Minibinder mutations against bacterial nitric oxide reductase

The target is bacterial nitric oxide reductase: MKAVVLYDTMWQSTAKLARAIEEGLIAGGAGVRLMGLHAAHRSEVAYEVLEAGALVVGSPTLNNNIFPSLADALTYLKGLRPKNLVGAAFGSYGWGGEAPKQVAEILDAMQVEQVDAPLRVQYVPDAAALEAAYELGHKVAARLKEACCGN

The starting minibinder is: MSLKERIKERLREMFPEDDPDFLEIIRALNQEDYEEAISVFSQSYKRKQRELRRRGKFREARIFHRNFLIVLRLMLKLLDQYEERQAARQ

A model of the two together, with the target as the first chain:
Amino acid sequence: MKAVVLYDTMWQSTAKLARAIEEGLIAGGAGVRLMGLHAAHRSEVAYEVLEAGALVVGSPTLNNNIFPSLADALTYLKGLRPKNLVGAAFGSYGWGGEAPKQVAEILDAMQVEQVDAPLRVQYVPDAAALEAAYELGHKVAARLKEACCGN
Amino acid sequence: MSLKERIKERLREMFPEDDPDFLEIIRALNQEDYEEAISVFSQSYKRKQRELRRRGKFREARIFHRNFLIVLRLMLKLLDQYEERQAARQ
């Protein structure tokens, strides 16, 4: 059971959410690959995602849009037509928080089964937001287990 | 030997000659449809790995996983080289 958490790193707030999601995924029994796009090439992202059963993607909002590096990686992945993925979208924002919704729309176009609405958090996540991120990761892991090991 | 031929050689070691997935992967490589080749390869891997594990063939599953990752990296490299050539033509 492998999950990839993919996020853009401009704001520490998005990284904090990604780590909480990772903790929830681990608690649910998933092996997790946490990837910040600032450090990862799109081919490395494909290398990790194409064997995975779950993909969780987060972006902060910049000028009412997702970050260009994230858009590039997701476009590359979409061209490879990965199948049988569960996942979710998340992100932090300062002004209008359109990026998590835009991420969710891209995941829909890739036919990723999203386990919940996008997690949207303004500015620095408080304890409740981190708990919500943990629960989102745990929910993804539960769905991944059902898809992998069906009853 | 070219990267494409190295990939084909390794695929012959992973799949029976008459495997429908293998034949489709080879066809896609020959047509330079590298996105299709990678897509079919990774989907075939997921199905076959699940079946090996379901049947308790864990040693075979581990070997198949290792070989999948080696070939996947080569295929992604091949795709990147191809895209660079197409971008140069504009």

All structures and binding effects here are computed predictions, not measurements.

The first step is S39E+L72V. Binder Ser39 hydrogen-bonds to the backbone of target Leu80, and binder Leu72 rests against target Tyr47 and Leu50. The pair is predicted to bind far worse, so the starting design remains the template, the best design so far. No reliable pose emerges, but glutamate may be too large and valine too short.

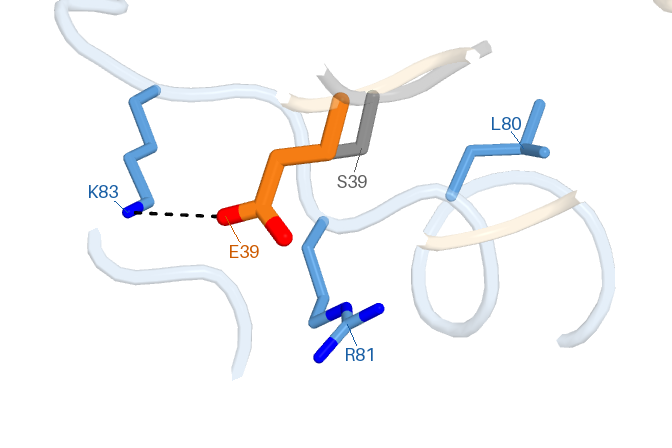
S39E beside target Leu80, Arg81 and Lys83, with the old side chain gray, the new one orange and target residues blue. Each close-up shows one of several predicted models, with close polar atoms joined by dashes; the text follows the consensus of the predictions, so the two can differ.

Next, E35R+S39N changes Ser39 along with Glu35, which lies against target Gly79 and Leu80. This ranks far worse. Arg35 touches only Leu80, Asn39 meets target Arg81, and binder Gln43 loses its hydrogen bond to the Arg81 backbone, suggesting a disturbed fit along this loop.

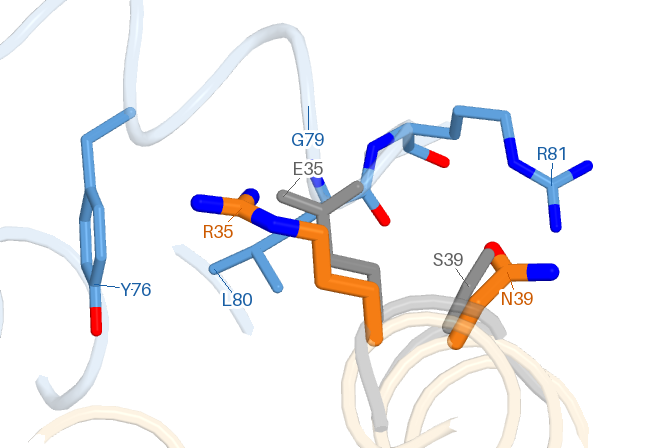
E35R+S39N with target Tyr76, Gly79, Leu80 and Arg81.

In helix 4, R73H+D80Y replaces Arg73, which contacts target Tyr47, and Asp80, which hydrogen-bonds to target Ser43 and Tyr76. The modelled interaction gets much weaker. The binder cannot be placed confidently; perhaps tyrosine crowds a site suited to a small polar group.

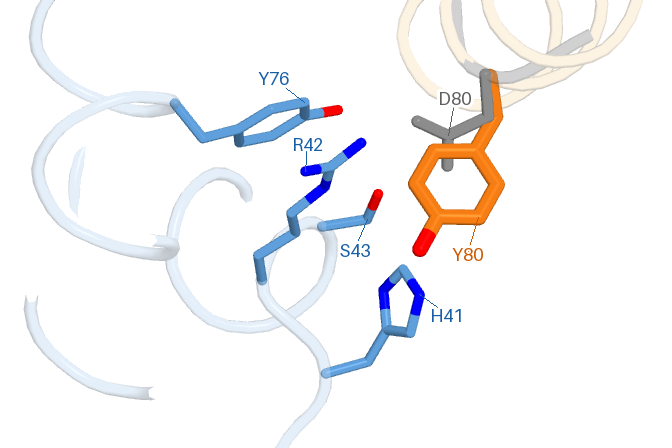
D80Y overlaid on the template pose, with target His41, Arg42, Ser43 and Tyr76.

Q43V+L76E alters Gln43, which bonds to the target's Arg81 backbone and touches its Lys83, and Leu76, which sits on target Ala46 and Tyr47. Predicted binding is far worse, with no dependable pose. Burying a charge is plausibly costly, and valine's side chain cannot hydrogen-bond.

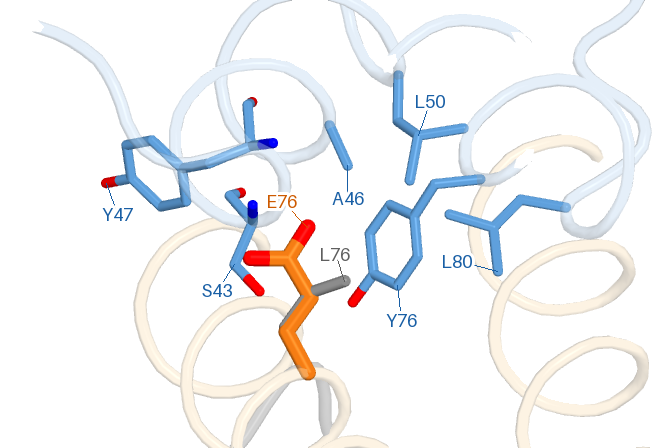
L76E overlaid on the template pose, with target Ser43, Ala46, Tyr47, Leu50, Tyr76 and Leu80.

S39L+R73Y swaps the serine bonded to target Leu80 and the arginine lying on target Tyr47. The variant ranks far worse. Its placement is uncertain, so crowding by the binder's Leu39 is only a guess.

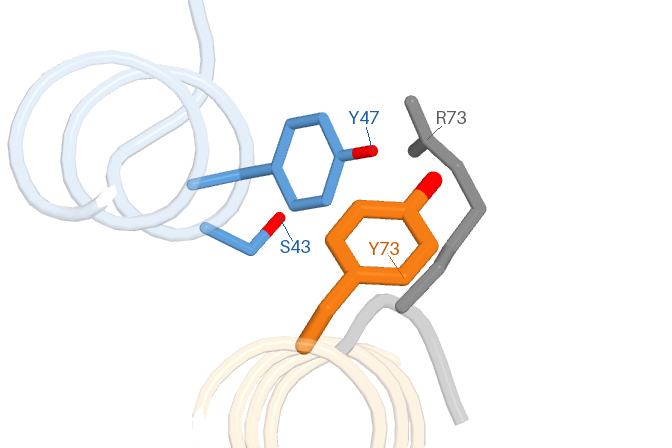
R73Y near target Ser43 and Tyr47.

With E36K+I38F, the changes fall on Glu36, salt-bridged to target Arg81, and Ile38, which touches target Leu80. Together they are predicted to weaken binding greatly. There is no trustworthy pose, though lysine could repel Arg81 and the phenyl ring may fit poorly.

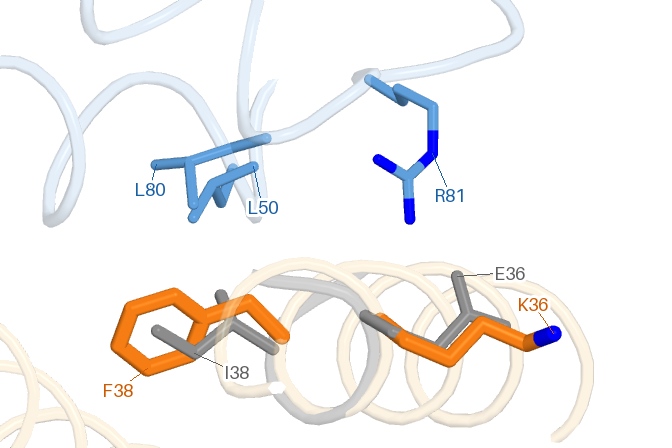
E36K+I38F overlaid on the template pose, with target Leu50, Leu80 and Arg81.

R50Q+R73L removes two arginines: Arg50 grazes target Ala147 and Cys148, while Arg73 leans on target Tyr47. The modelled interaction becomes far weaker and the pose is unresolved. Arg73 has the more substantial contact, making its loss the likelier cause.

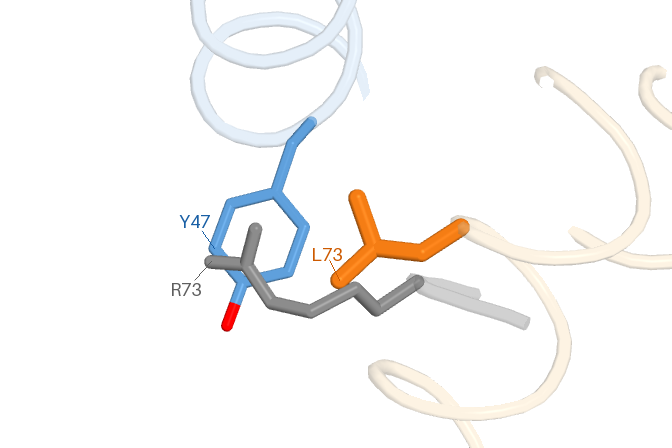
R73L beside target Tyr47.

The next step, S39V+L69Y, replaces the serine at the target's Leu80 backbone and a leucine against its Tyr47. It ranks far worse. Yet Val39 touches target Leu80 and Arg81, Tyr69 keeps the Tyr47 contact and hydrogen-bonds to target Lys2 and Glu51, and binder Tyr45 and Phe68 also reach Glu51. These added contacts do not explain the drop.

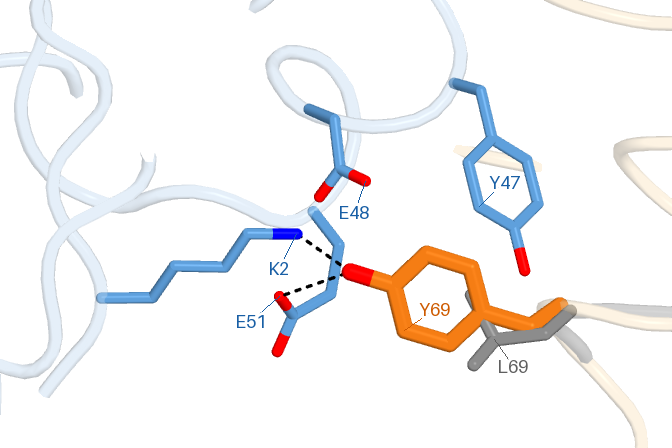
L69Y with target Lys2, Tyr47, Glu48 and Glu51.

E35H+R73V exchanges the glutamate beside target Gly79 and Leu80 and the arginine on target Tyr47. The pair is predicted to be very harmful, and no clear pose results. Valine may lack the reach to cover the tyrosine ring.

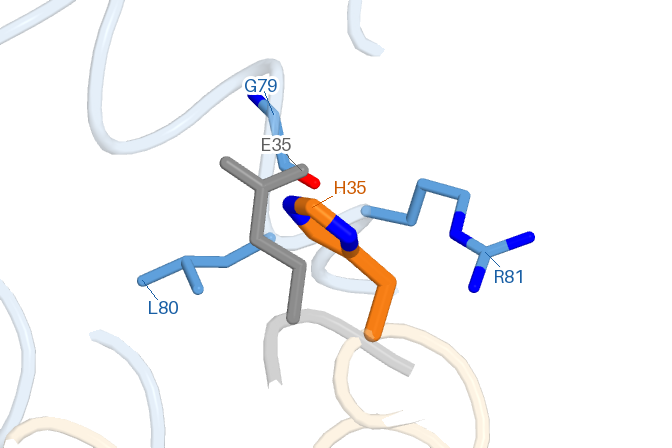
E35H near target Gly79, Leu80 and Arg81.

In R50K+L69I, Arg50 starts at the edge of target Ala147 and Cys148, and Leu69 on target Tyr47. This variant is predicted to bind far worse. Both new residues keep the same partners, so the contacts offer no explanation, although isoleucine's branching may suit the helix less.

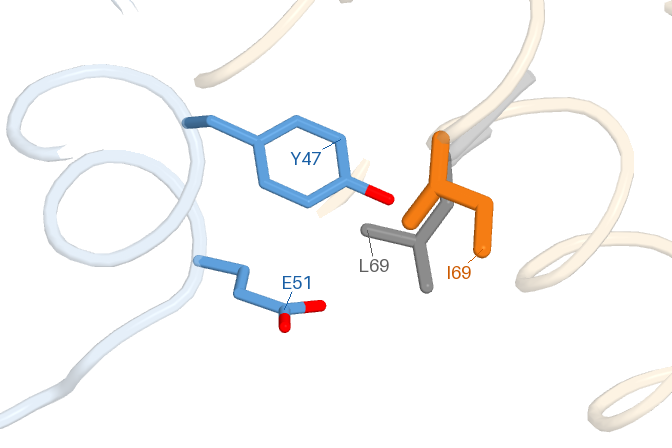
L69I with target Tyr47 and Glu51.

I38S+K46E changes the isoleucine on target Leu80 as well as binder Lys46, which touches target Glu51 and hydrogen-bonds to the backbones of target Ala52 and Lys83. It ranks far worse, without a reliable pose. Serine presumably gives up hydrophobic contact, while glutamate cannot donate those bonds and may repel Glu51.

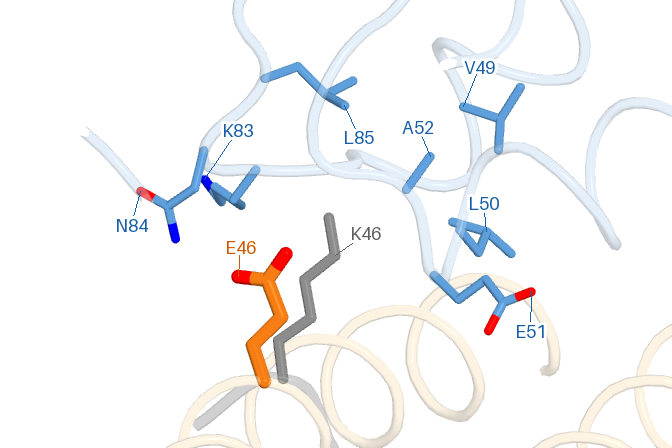
K46E overlaid on the template pose, with target Val49 to Ala52 and Lys83 to Leu85.

S39N+L69F revisits the serine bonded to target Leu80 and the leucine against target Tyr47. The modelled interaction gets much weaker. No convincing pose appears, and added bulk at either position could be responsible.

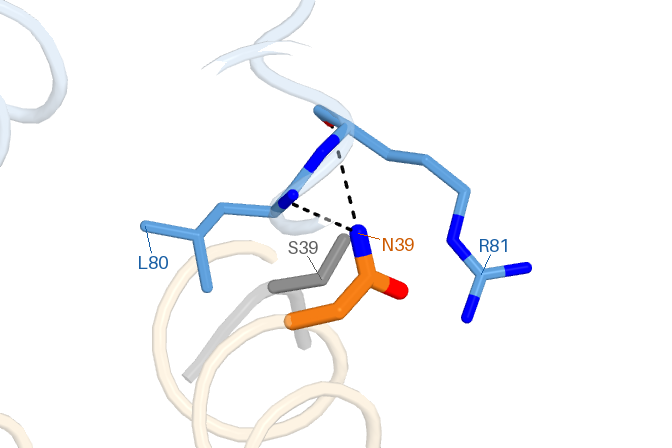
S39N beside target Leu80 and Arg81.

K46Q+D80F replaces two hydrogen-bonding residues, Lys46 at target Ala52 and Lys83, and Asp80 at target Ser43 and Tyr76. Predicted binding falls sharply, and the template is still the starting design. The pose is uncertain, but glutamine lacks lysine's charge and reach, and phenylalanine cannot make aspartate's bonds.

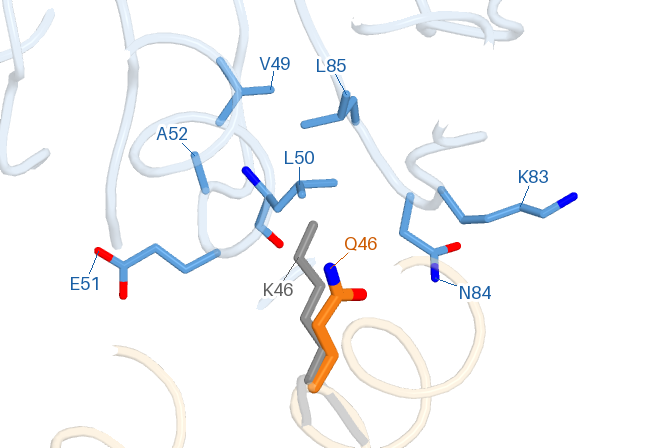
K46Q overlaid on the template pose, with target Val49 to Ala52 and Lys83 to Leu85.

E35Q+H65R alters the glutamate against target Gly79 and Leu80, plus binder His65, which hydrogen-bonds to target Glu51. The pair is predicted to bind better and becomes the template. Gln35 keeps the same partners, while Arg65 forms a salt bridge with Glu51. That charge pairing is a likely reason, though neutralizing position 35 may contribute.

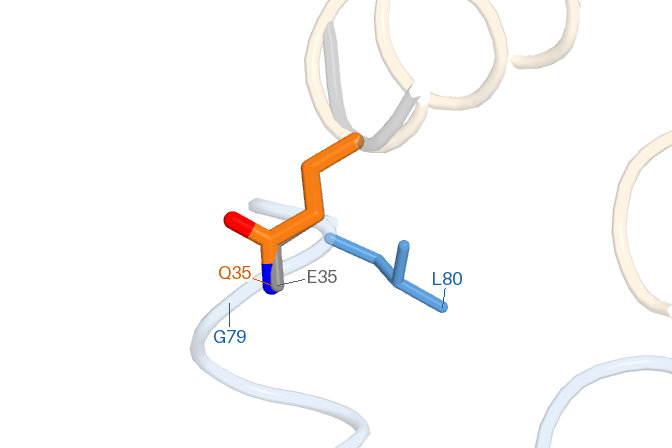
E35Q with target Gly79 and Leu80.

On this template, Q35M+I38L changes two residues touching target Leu80, with Gln35 also meeting target Gly79. The pair is predicted to be harmless, ranking about the same, and is not kept. Met35 retains both contacts and Leu38 adds target Leu50. Binder Ser42 gains a hydrogen bond to the Leu50 backbone while binder Asp80 loses one to target Tyr76, so gains and losses may cancel.

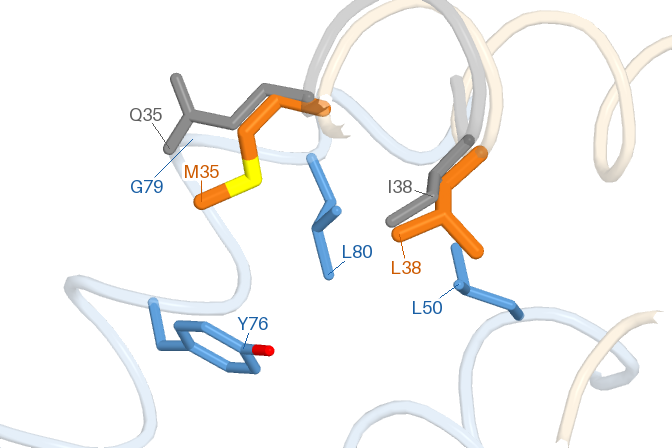
Q35M+I38L with target Leu50, Tyr76, Gly79 and Leu80.

E36A+D80I replaces the glutamate paired with target Arg81 and the aspartate bonded to target Tyr76. It ranks far worse and is dropped. Ala36 has no stable partner, Ile80 rests on target Ser43, and binder Gln35 loses target Gly79. The new nonpolar contact probably cannot repay the two lost polar interactions.

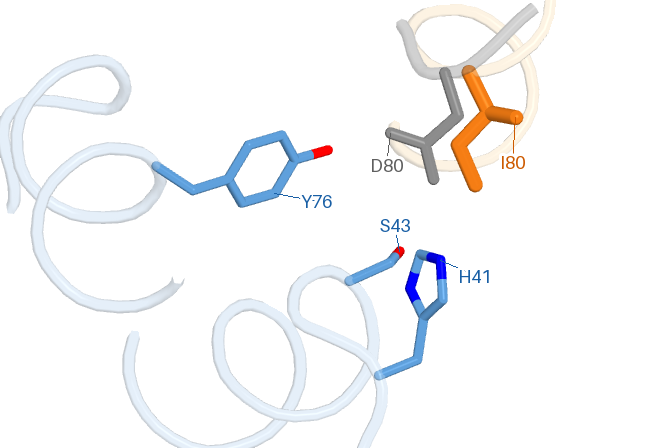
D80I near target His41, Ser43 and Tyr76.

E9A+S39A changes Glu9, in helix 1 with no lasting target contact, and Ser39, bonded to the backbone of target Leu80. The modelled interaction gets stronger, and both mutations join the template. Ala9 remains out of contact, while Ala39 sits against target Arg81. Small size may matter more at 39 than the hydrogen bond, and alanine favors helices, but neither mutation is tested alone.

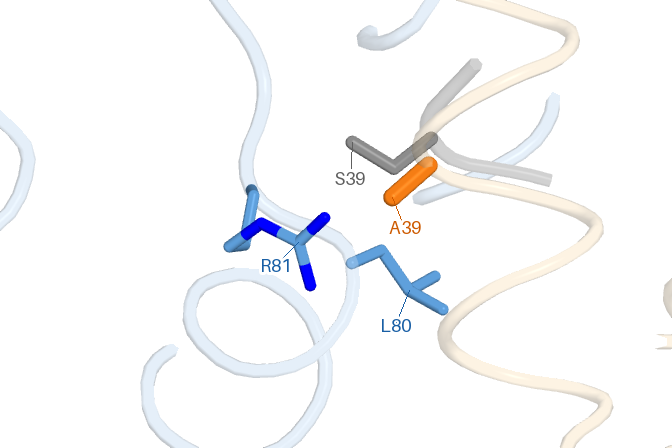
S39A beside target Leu80 and Arg81.

E24R+I70T changes Glu24 in helix 2 and Ile70 in helix 4, neither in steady contact with the target. Predicted binding is about unchanged, so the template stays. Thr70 finds no partner, and Arg24 comes near the similarly charged target Arg81, apparently at little net cost.

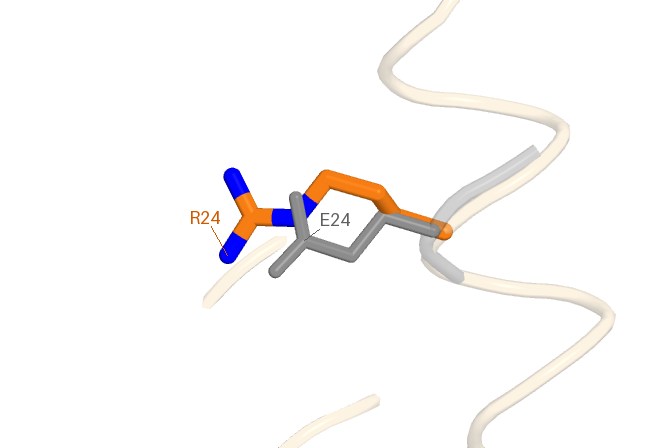
E24R, with no target residue close enough to draw.

The best design carries E9A+E35Q+S39A+H65R and is predicted to bind far better than the start: MSLKERIKARLREMFPEDDPDFLEIIRALNQEDYQEAIAVFSQSYKRKQRELRRRGKFREARIFRRNFLIVLRLMLKLLDQYEERQAARQ

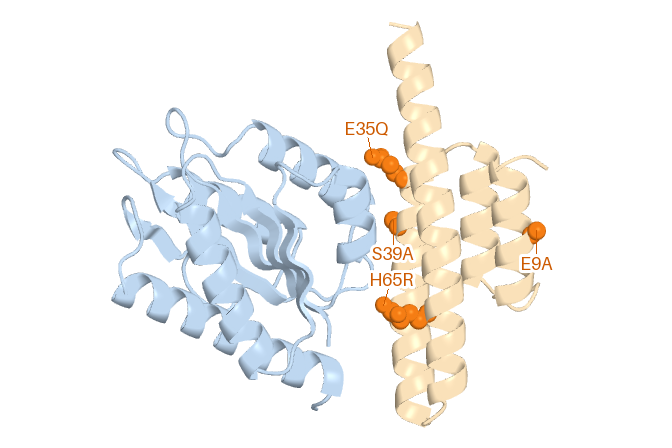
The final complex, with the target pale blue, the binder pale orange and side chains that differ from the start as orange spheres.

The predictions favor an interface carried by binder helices 3 and 4, though paired mutations leave each position's preference an inference. At its center, aliphatic Ile38, Leu69, Leu72, Leu76 and Leu79 cover target Ala46, Tyr47, Leu50, Tyr76 and Leu80, joined by binder Ser42 on Leu50 and binder Arg73 on Tyr47. Leucine appears tolerated at 38, and neutral glutamine or methionine suits 35.

Around that center, the models favor complementary charges, with binder Glu36, Arg65 and Glu83 facing target Arg81, Glu51 and Arg42 respectively. They also favor hydrogen-bond donors to the target backbone at binder Gln43 and Lys46, aspartate at 80 for target Tyr76, and a very small residue such as alanine at 39. They disfavor anything larger than serine at 39, charge reversal at 36 or 46, a charge at 76, bulky hydrophobic groups at 80, and the replacements tried at 69 and 73.